Researcher: The target is a universal stress protein from Bradyrhizobium: MIIVAATDFSTRSHRALRQAGLLARSRRAELHLVHVVDEDQPADLVRMEEREAQRVLVEQIGSMPELHDARCYPTVVKGHPFDGILRAAAAVGQISS

The starting minibinder is: SLYIVGALPGKPYIIVLRFEEKEAEVTVILPNGKPAALRMKRSELEELLKNQKEFEKVADEIAKEAAAQ

Folding the sequences together gives this model.
């Protein structure tokens, strides 16, 4: 069982992450915490945002008990934010595009 | 089973997508914790996700159902 939780680092996303973490623990599932970086930008900006997003994801996993105590793995994906959810699910081999 | 959990920009609720082999389910959870769900064919949800505005319309309707409970 695999859970993909997408975050844009907003307060609303924090509630979603808590629910995903609780679900992952109760089902003993892998949790993939995903952030999508918009790739329609200059390459230097995309790279900088990827590095910053990775840092923030790791920090959230360490600071939120629901994530820290789960099998939670950070992932940064490039793409359009909405399509990035589908791309994250495809990357874990669970959904056709 | 695959679960996708997230939020949409500008929406107060969270979304849980559940994919089974032939079926799928969209669950909306309000900030107060009230949920509602809509079941559909897996292929229908996969198609719906190709258009963000159409998906948002469906999610908003589910949110109205959750609020009415």
């Amino acid at each position: 069982m695999i859970i993909v939780a997408a975050t844009d680092f907003s307060t609303r996303s924090h509630r979603a992450l808590r629910q995903a973490g609780l679900l992952a623990r109760s089902r003993r599932a892998e949790l993939h915490l995903v952030h999508v970086v918009d790739e329609d930008q200059p390459a230097d900006l995309v790279r900088m945002e990827e590095r910053e997003a990775q840092r923030v994801l790791v920090e959230q996993i360490g600071s939120m008990p629901e994530l820290h105590d789960a099998r939670c793995y950070p992932t940064v994906v490039k793409g359009h934010p909405f399509d990035g959810i589908l791309r994250a699910a495809a990357a874990v081999g669970q959904i056709s595009s | 089973s695959l679960y996708i959990v997230g939020a949409l920009p500008g929406k107060p609720y969270i979304i849980v997508l559940r994919f089974e082999e032939k079926e799928a389910e969209v669950t909306v959870i309000l900030p107060n914790g009230k949920p509602a769900a809509l079941r559909m064919k897996r292929s229908e949800l996969e198609e719906l996700l190709k258009n963000q505005k159409e998906f948002e319309k469906v999610a908003d309707e589910i949110a109205k159902e959750a609020a009415a409970q």

Modeller: All structures and outcomes here are computed predictions about the interface, not measurements.

Researcher: What does Q52P do to the binder in the first trial?

Modeller: It ranks worse. Q52, in the binder's second helix, rests against target F82, and the proline variant cannot be placed reliably on the target. Proline lacks a backbone NH and may disturb that helix.

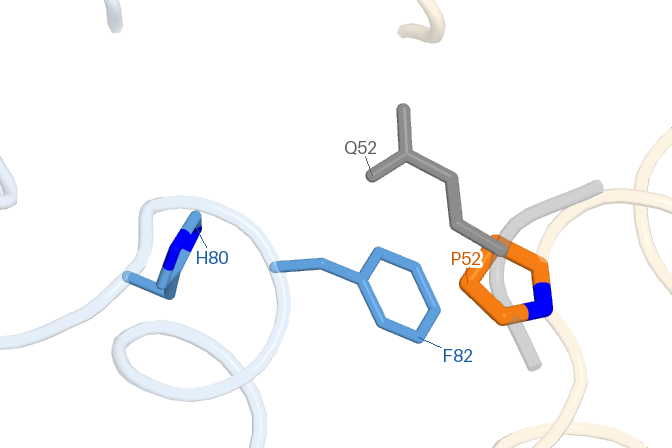
Q52P beside target H80 and F82, with the old side chain gray, the new one orange and target residues blue. The close-ups each come from a single predicted structure, whose polar contacts are dashed; the description keeps to bonds found in a majority of the models.

Researcher: What about K11E+R42Y?

Modeller: The pair is a predicted loss. Binder K11 hydrogen-bonds through its backbone to target R12, and binder R42 bonds to the backbone of target Q94. The variant's position is uncertain, and neither replacement can be blamed individually.

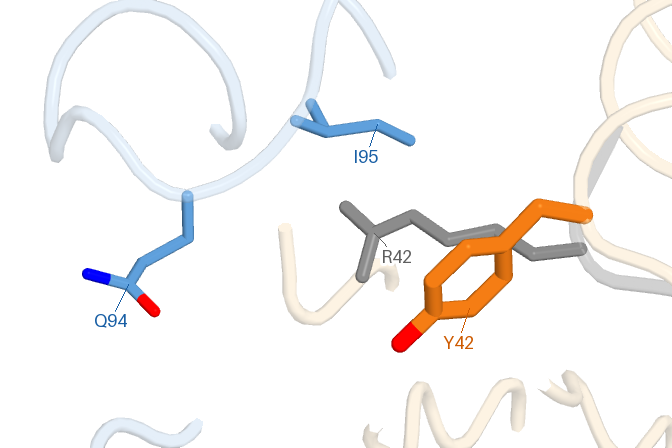
R42Y near target Q94 and I95, with the variant overlaid on the earlier design's pose.

Researcher: How does I4T+P31L fare?

Modeller: It comes out behind in the prediction. I4, on the binder's first strand, grazes target V4, I85 and A89, while loop residue P31 brushes target R15. No dependable complex emerges, and such light contacts do little to explain why.

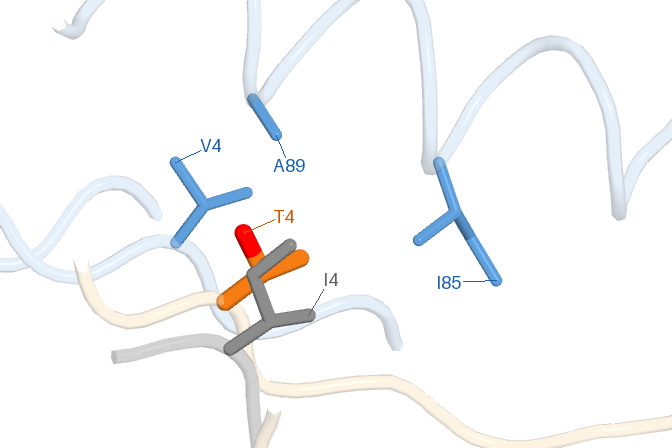
I4T with target V4, I85 and A89.

Researcher: And V5F, on that same strand?

Modeller: It is a large predicted gain and becomes the working design. Valine makes backbone hydrogen bonds with target V4 and A6 and sits against A5, A16 and A20. Phenylalanine keeps all this and also reaches target I3, Q19 and L23. The ring probably fills a largely hydrophobic space between the target's strand and helix. Elsewhere, binder L30 gains a backbone hydrogen bond to target R15.

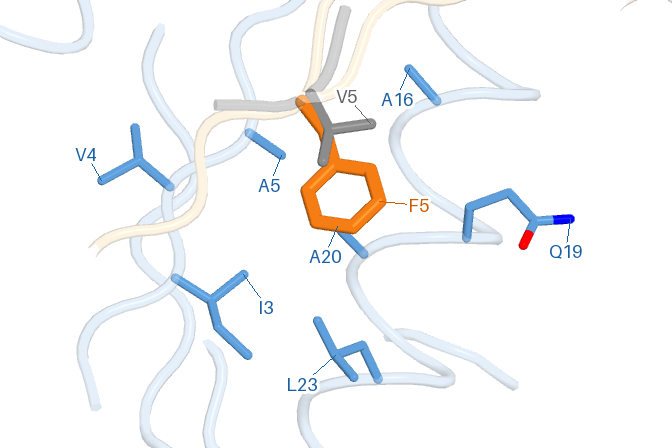
V5F among target I3, V4, A5, A16, Q19, A20 and L23.

Researcher: What happens when L2I+R42Q is added?

Modeller: The binder is less likely to bind, by the model. Its L2 lies against target I2, which isoleucine only skims. Binder position 42 now has no stable target contact with either side chain.

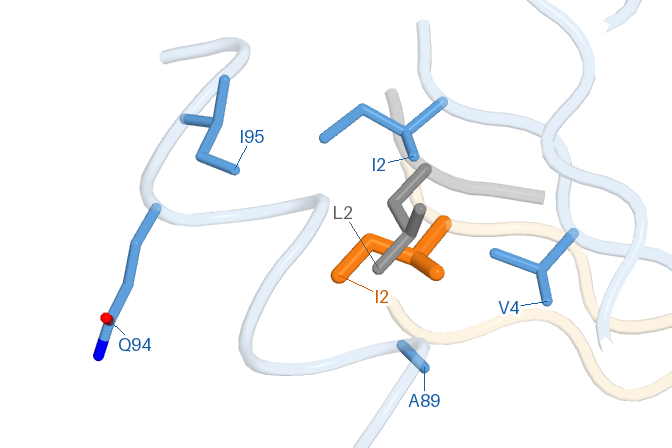
L2I near target I2, V4, A89, Q94 and I95.

Researcher: And L2I alone?

Modeller: That also ranks worse. The side chain trades its contact with target I2 for target V92. Isoleucine branches closer to the backbone than leucine, so shape may matter here beyond hydrophobicity.

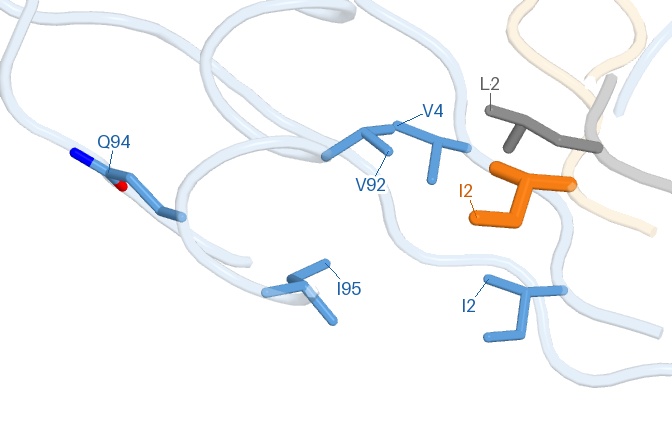
L2I near target I2, V4, V92, Q94 and I95.

Researcher: What about A7I+L8K, in the loop after the first strand?

Modeller: It is predicted to be very damaging. Binder A7 nestles against target R12, to which the backbone of binder L8 hydrogen-bonds. The variant has no trustworthy placement. Isoleucine might crowd the loop, or lysine might be repelled by the arginine, but this trial cannot separate them.

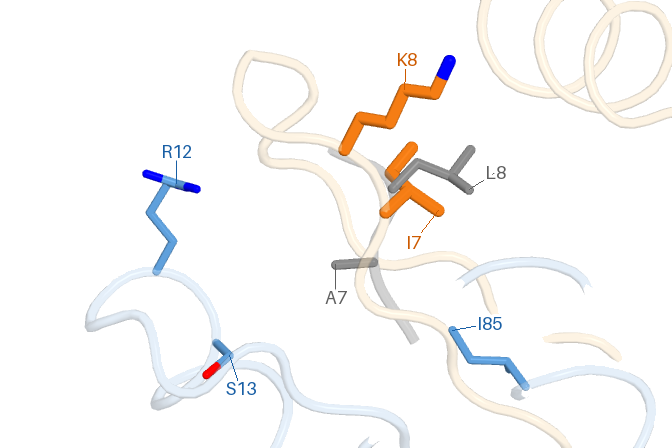
A7I+L8K with target R12, S13 and I85.

Researcher: How does S1A+Y3F compare?

Modeller: It comes out behind. Binder position 1 keeps its backbone pairing with target I2. Position 3 still pairs with target I2 and V4 and lies against M1, I3 and L23. Both replacements remove a hydroxyl, but the unchanged contacts leave the loss unexplained.

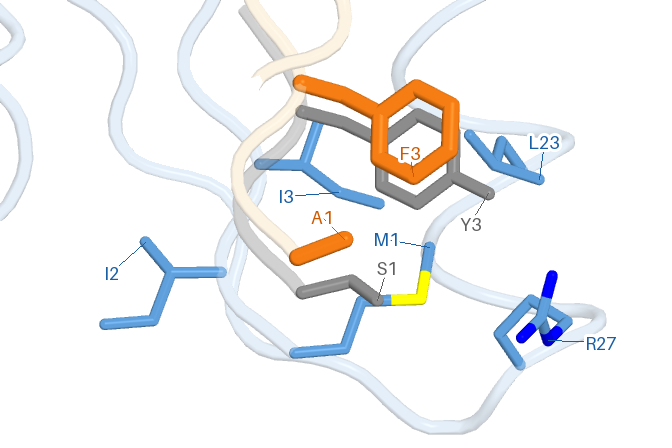
S1A+Y3F with target M1, I2, I3, L23 and R27.

Researcher: And F19Y+L30K?

Modeller: That is a predicted loss. Binder position 19 has no lasting target contact before or after. The backbone hydrogen bond from binder L30 to target R15 gives way to a glancing touch, and binder L8 loses its bond to target R12. A positive charge may be unwelcome near these arginines, though the tyrosine could also contribute.

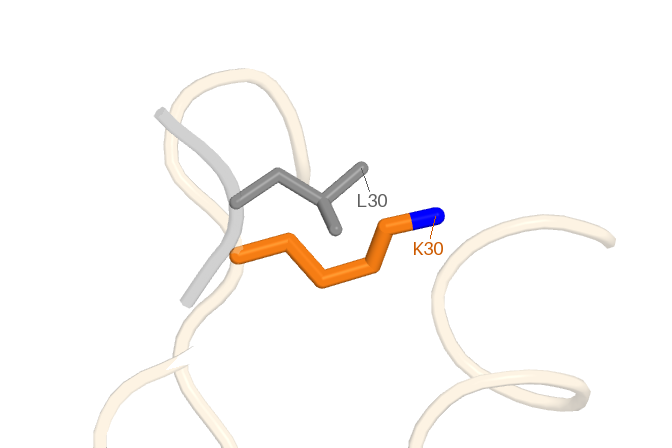
L30K, with no target residue near enough to be drawn.

Researcher: What does A7G+F19G do?

Modeller: It ranks far worse. The contact between binder A7 and target R12 cannot be followed, because the model no longer settles on a reliable complex. Glycines add flexibility, and removing the F19 ring could weaken the binder's own fold even though it has no stable target contact.

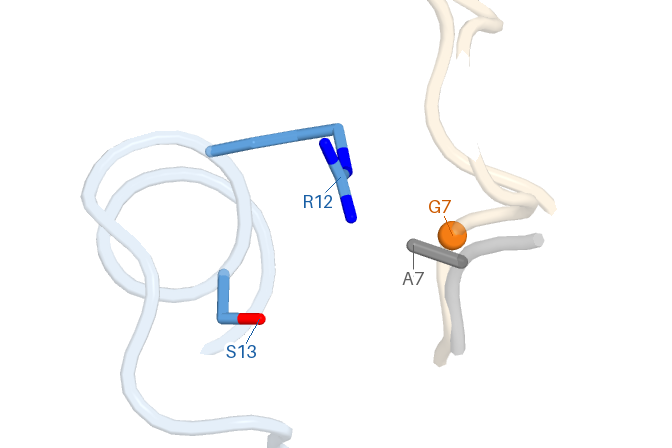
A7G beside target R12 and S13.

Researcher: What about F5V+P9Q?

Modeller: The predicted loss is large. Valine keeps the backbone pairing and still meets target A16 and A20, but gives up I3, A5, Q19 and L23. Binder position 9 only brushes target R12 either way. Binder L8 and F55 pick up target F82, and binder K11 bonds to target R12, without making up the difference. Given the V5F result, the missing ring is the likely cause.

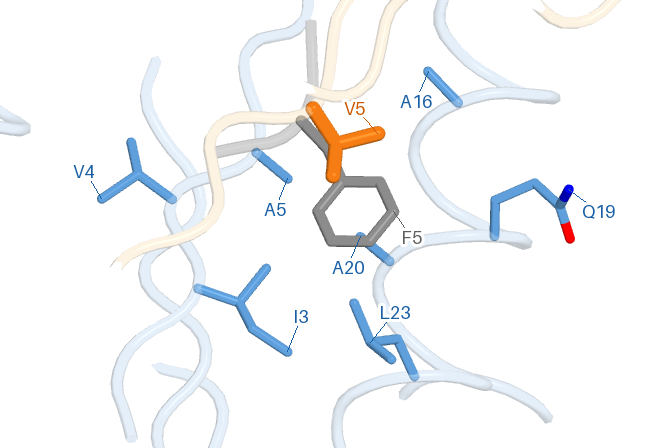
F5V among target I3, V4, A5, A16, Q19, A20 and L23.

Researcher: How does L2I+I4M turn out?

Modeller: It is less likely to bind, by the model. Methionine extends binder position 4 from target A89 to V4 and I85 as well, while position 2 loosens its hold on target I2. Since L2I loses on its own, the value of methionine remains unclear.

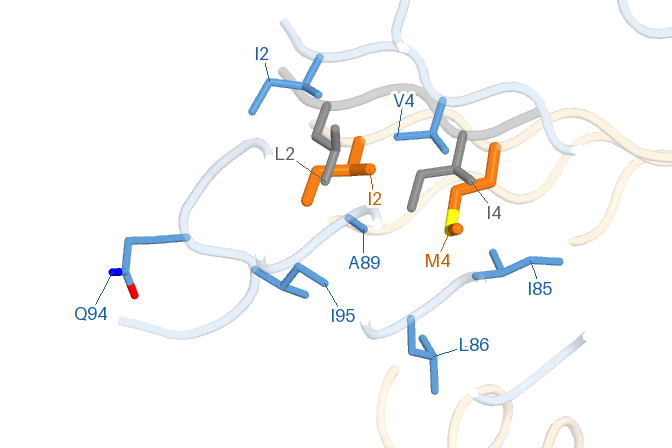
L2I+I4M with target I2, V4, I85, L86, A89, Q94 and I95.

Researcher: And G6F+I29V?

Modeller: It comes out far ahead in the prediction, and both replacements join V5F in the working design. Binder G6 only grazes target A6, A16 and I85, whereas phenylalanine presses against target F82 and I85. Binder position 29 shifts a faint contact from target R15 to Q19. Binder F55 gains contact with target F82 and binder K11 a backbone bond to target R12, while binder L30 loses its bond to target R15. Covering the hydrophobic patch with a ring is a plausible explanation, but no trial isolates it.

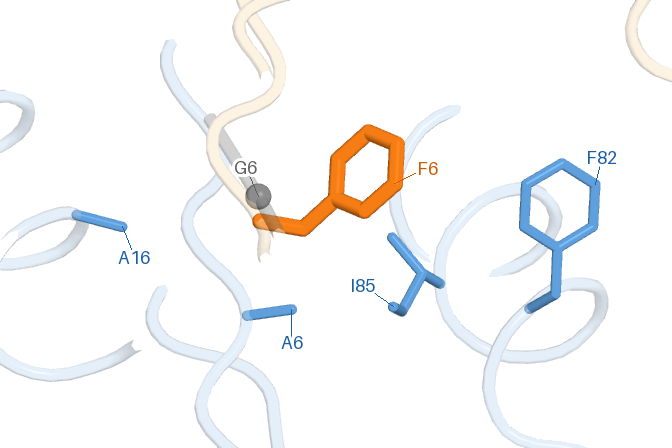
G6F with target A6, A16, F82 and I85.

Researcher: What does P9K do on that background?

Modeller: It is predicted to be tolerated, ranking about level, and the working design keeps proline. Either residue in this binder loop makes only slight contact with target R12, which suggests a peripheral position.

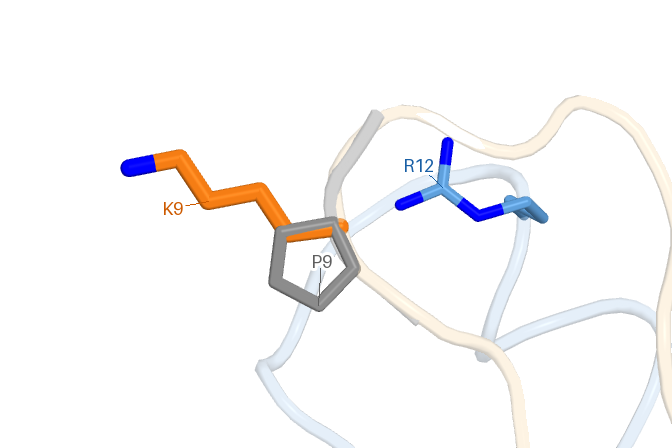
P9K beside target R12.

Researcher: What about L2I+I14L?

Modeller: It ranks worse. Binder L2 fits against target I2 and A89, while isoleucine merely skims those and G93. On the binder's second strand, position 14 moves from target R15 and A16 to A16 and Q19. With L2I present, I14L cannot be judged separately.

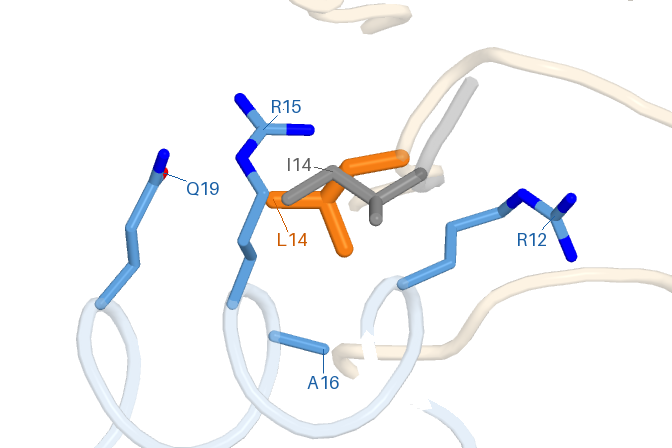
I14L with target R12, R15, A16 and Q19.

Researcher: How does F5N fare?

Modeller: It is far less likely to bind, by the model. Asparagine retains the backbone pairing and the contact with target A5, and hydrogen-bonds to the backbone of target A16. Binder L49 also gains contact with target F82. But packing with target I3, Q19, A20 and L23 disappears, and a new polar bond seems a poor substitute.

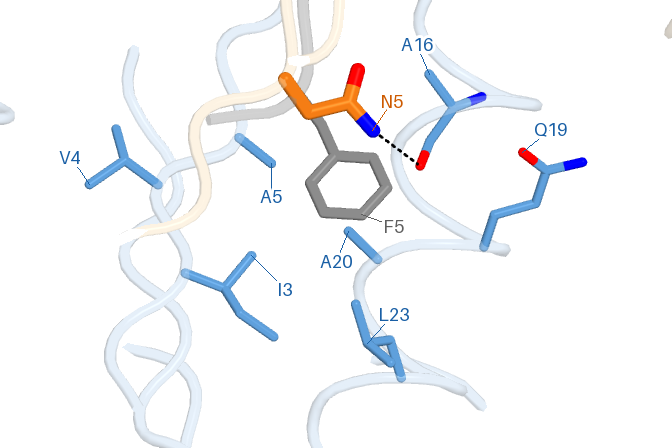
F5N among target I3, V4, A5, A16, Q19, A20 and L23.

Researcher: And F5A?

Modeller: It falls far behind too. Alanine preserves the backbone bonds to target V4 and A6 but none of the ring's packing. Valine, asparagine and alanine all pair with the target strand, so phenylalanine's advantage probably lies in its hydrophobic reach.

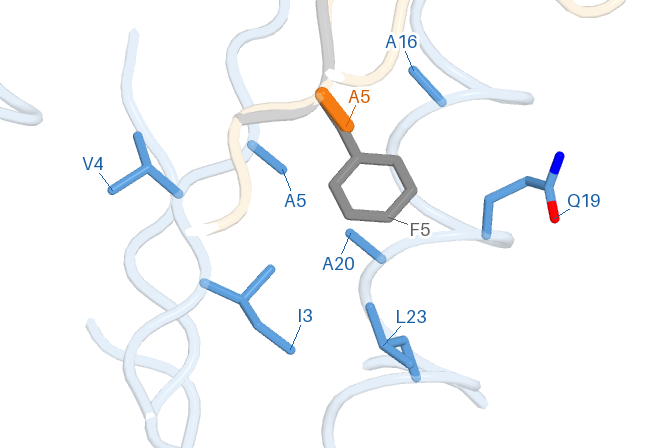
F5A among target I3, V4, A5, A16, Q19, A20 and L23.

Researcher: What does I62L do?

Modeller: The prediction is essentially unchanged, and the working design keeps isoleucine. Neither side chain, in the binder's second helix, holds a contact with the target. Binder F5 picks up target A16, with no evident benefit.

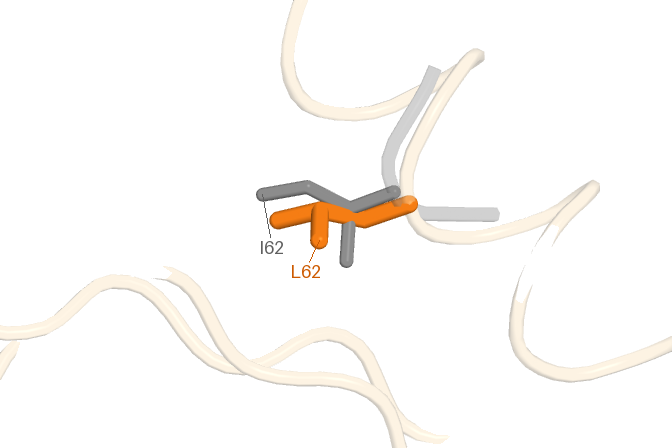
I62L, with no target residue close enough to appear.

Researcher: Which design is best overall?

Modeller: The one carrying V5F+G6F+I29V, which ranks far better than the start and has a confidently predicted interface: SLYIFFALPGKPYIIVLRFEEKEAEVTVVLPNGKPAALRMKRSELEELLKNQKEFEKVADEIAKEAAAQ

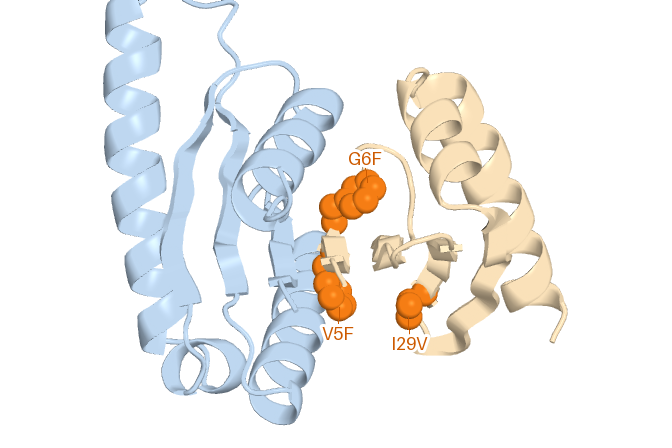
The whole final complex, with the target pale blue, the binder pale orange and the V5F+G6F+I29V side chains as orange spheres.

Researcher: What does this target want from a binder?

Modeller: The predictions favor a strand whose backbone pairs with target I2, V4 and A6 through binder positions 1, 3 and 5, with large hydrophobic side chains on both faces. On one face, binder Y3 and F5 cover target I3 and L23, and the ring at position 5 has the clearest support. On the other, they favor leucine at binder position 2 against target I2 and A89, and probably phenylalanine at position 6 against target F82 and I85. Binder I4, L49, Q52 and F55 extend that side over target F82, L86 and A89.

The favored design also keeps binder I14 against target R15 and A16, and a loop that meets target R12 through a small A7 and the backbones of L8 and K11.

The predictions argue against small or polar residues at binder position 5, isoleucine at 2 and proline at 52. Changing A7, or placing lysine at 8 or 30 near the target's arginines, also looks unfavorable, though that evidence comes only from paired replacements.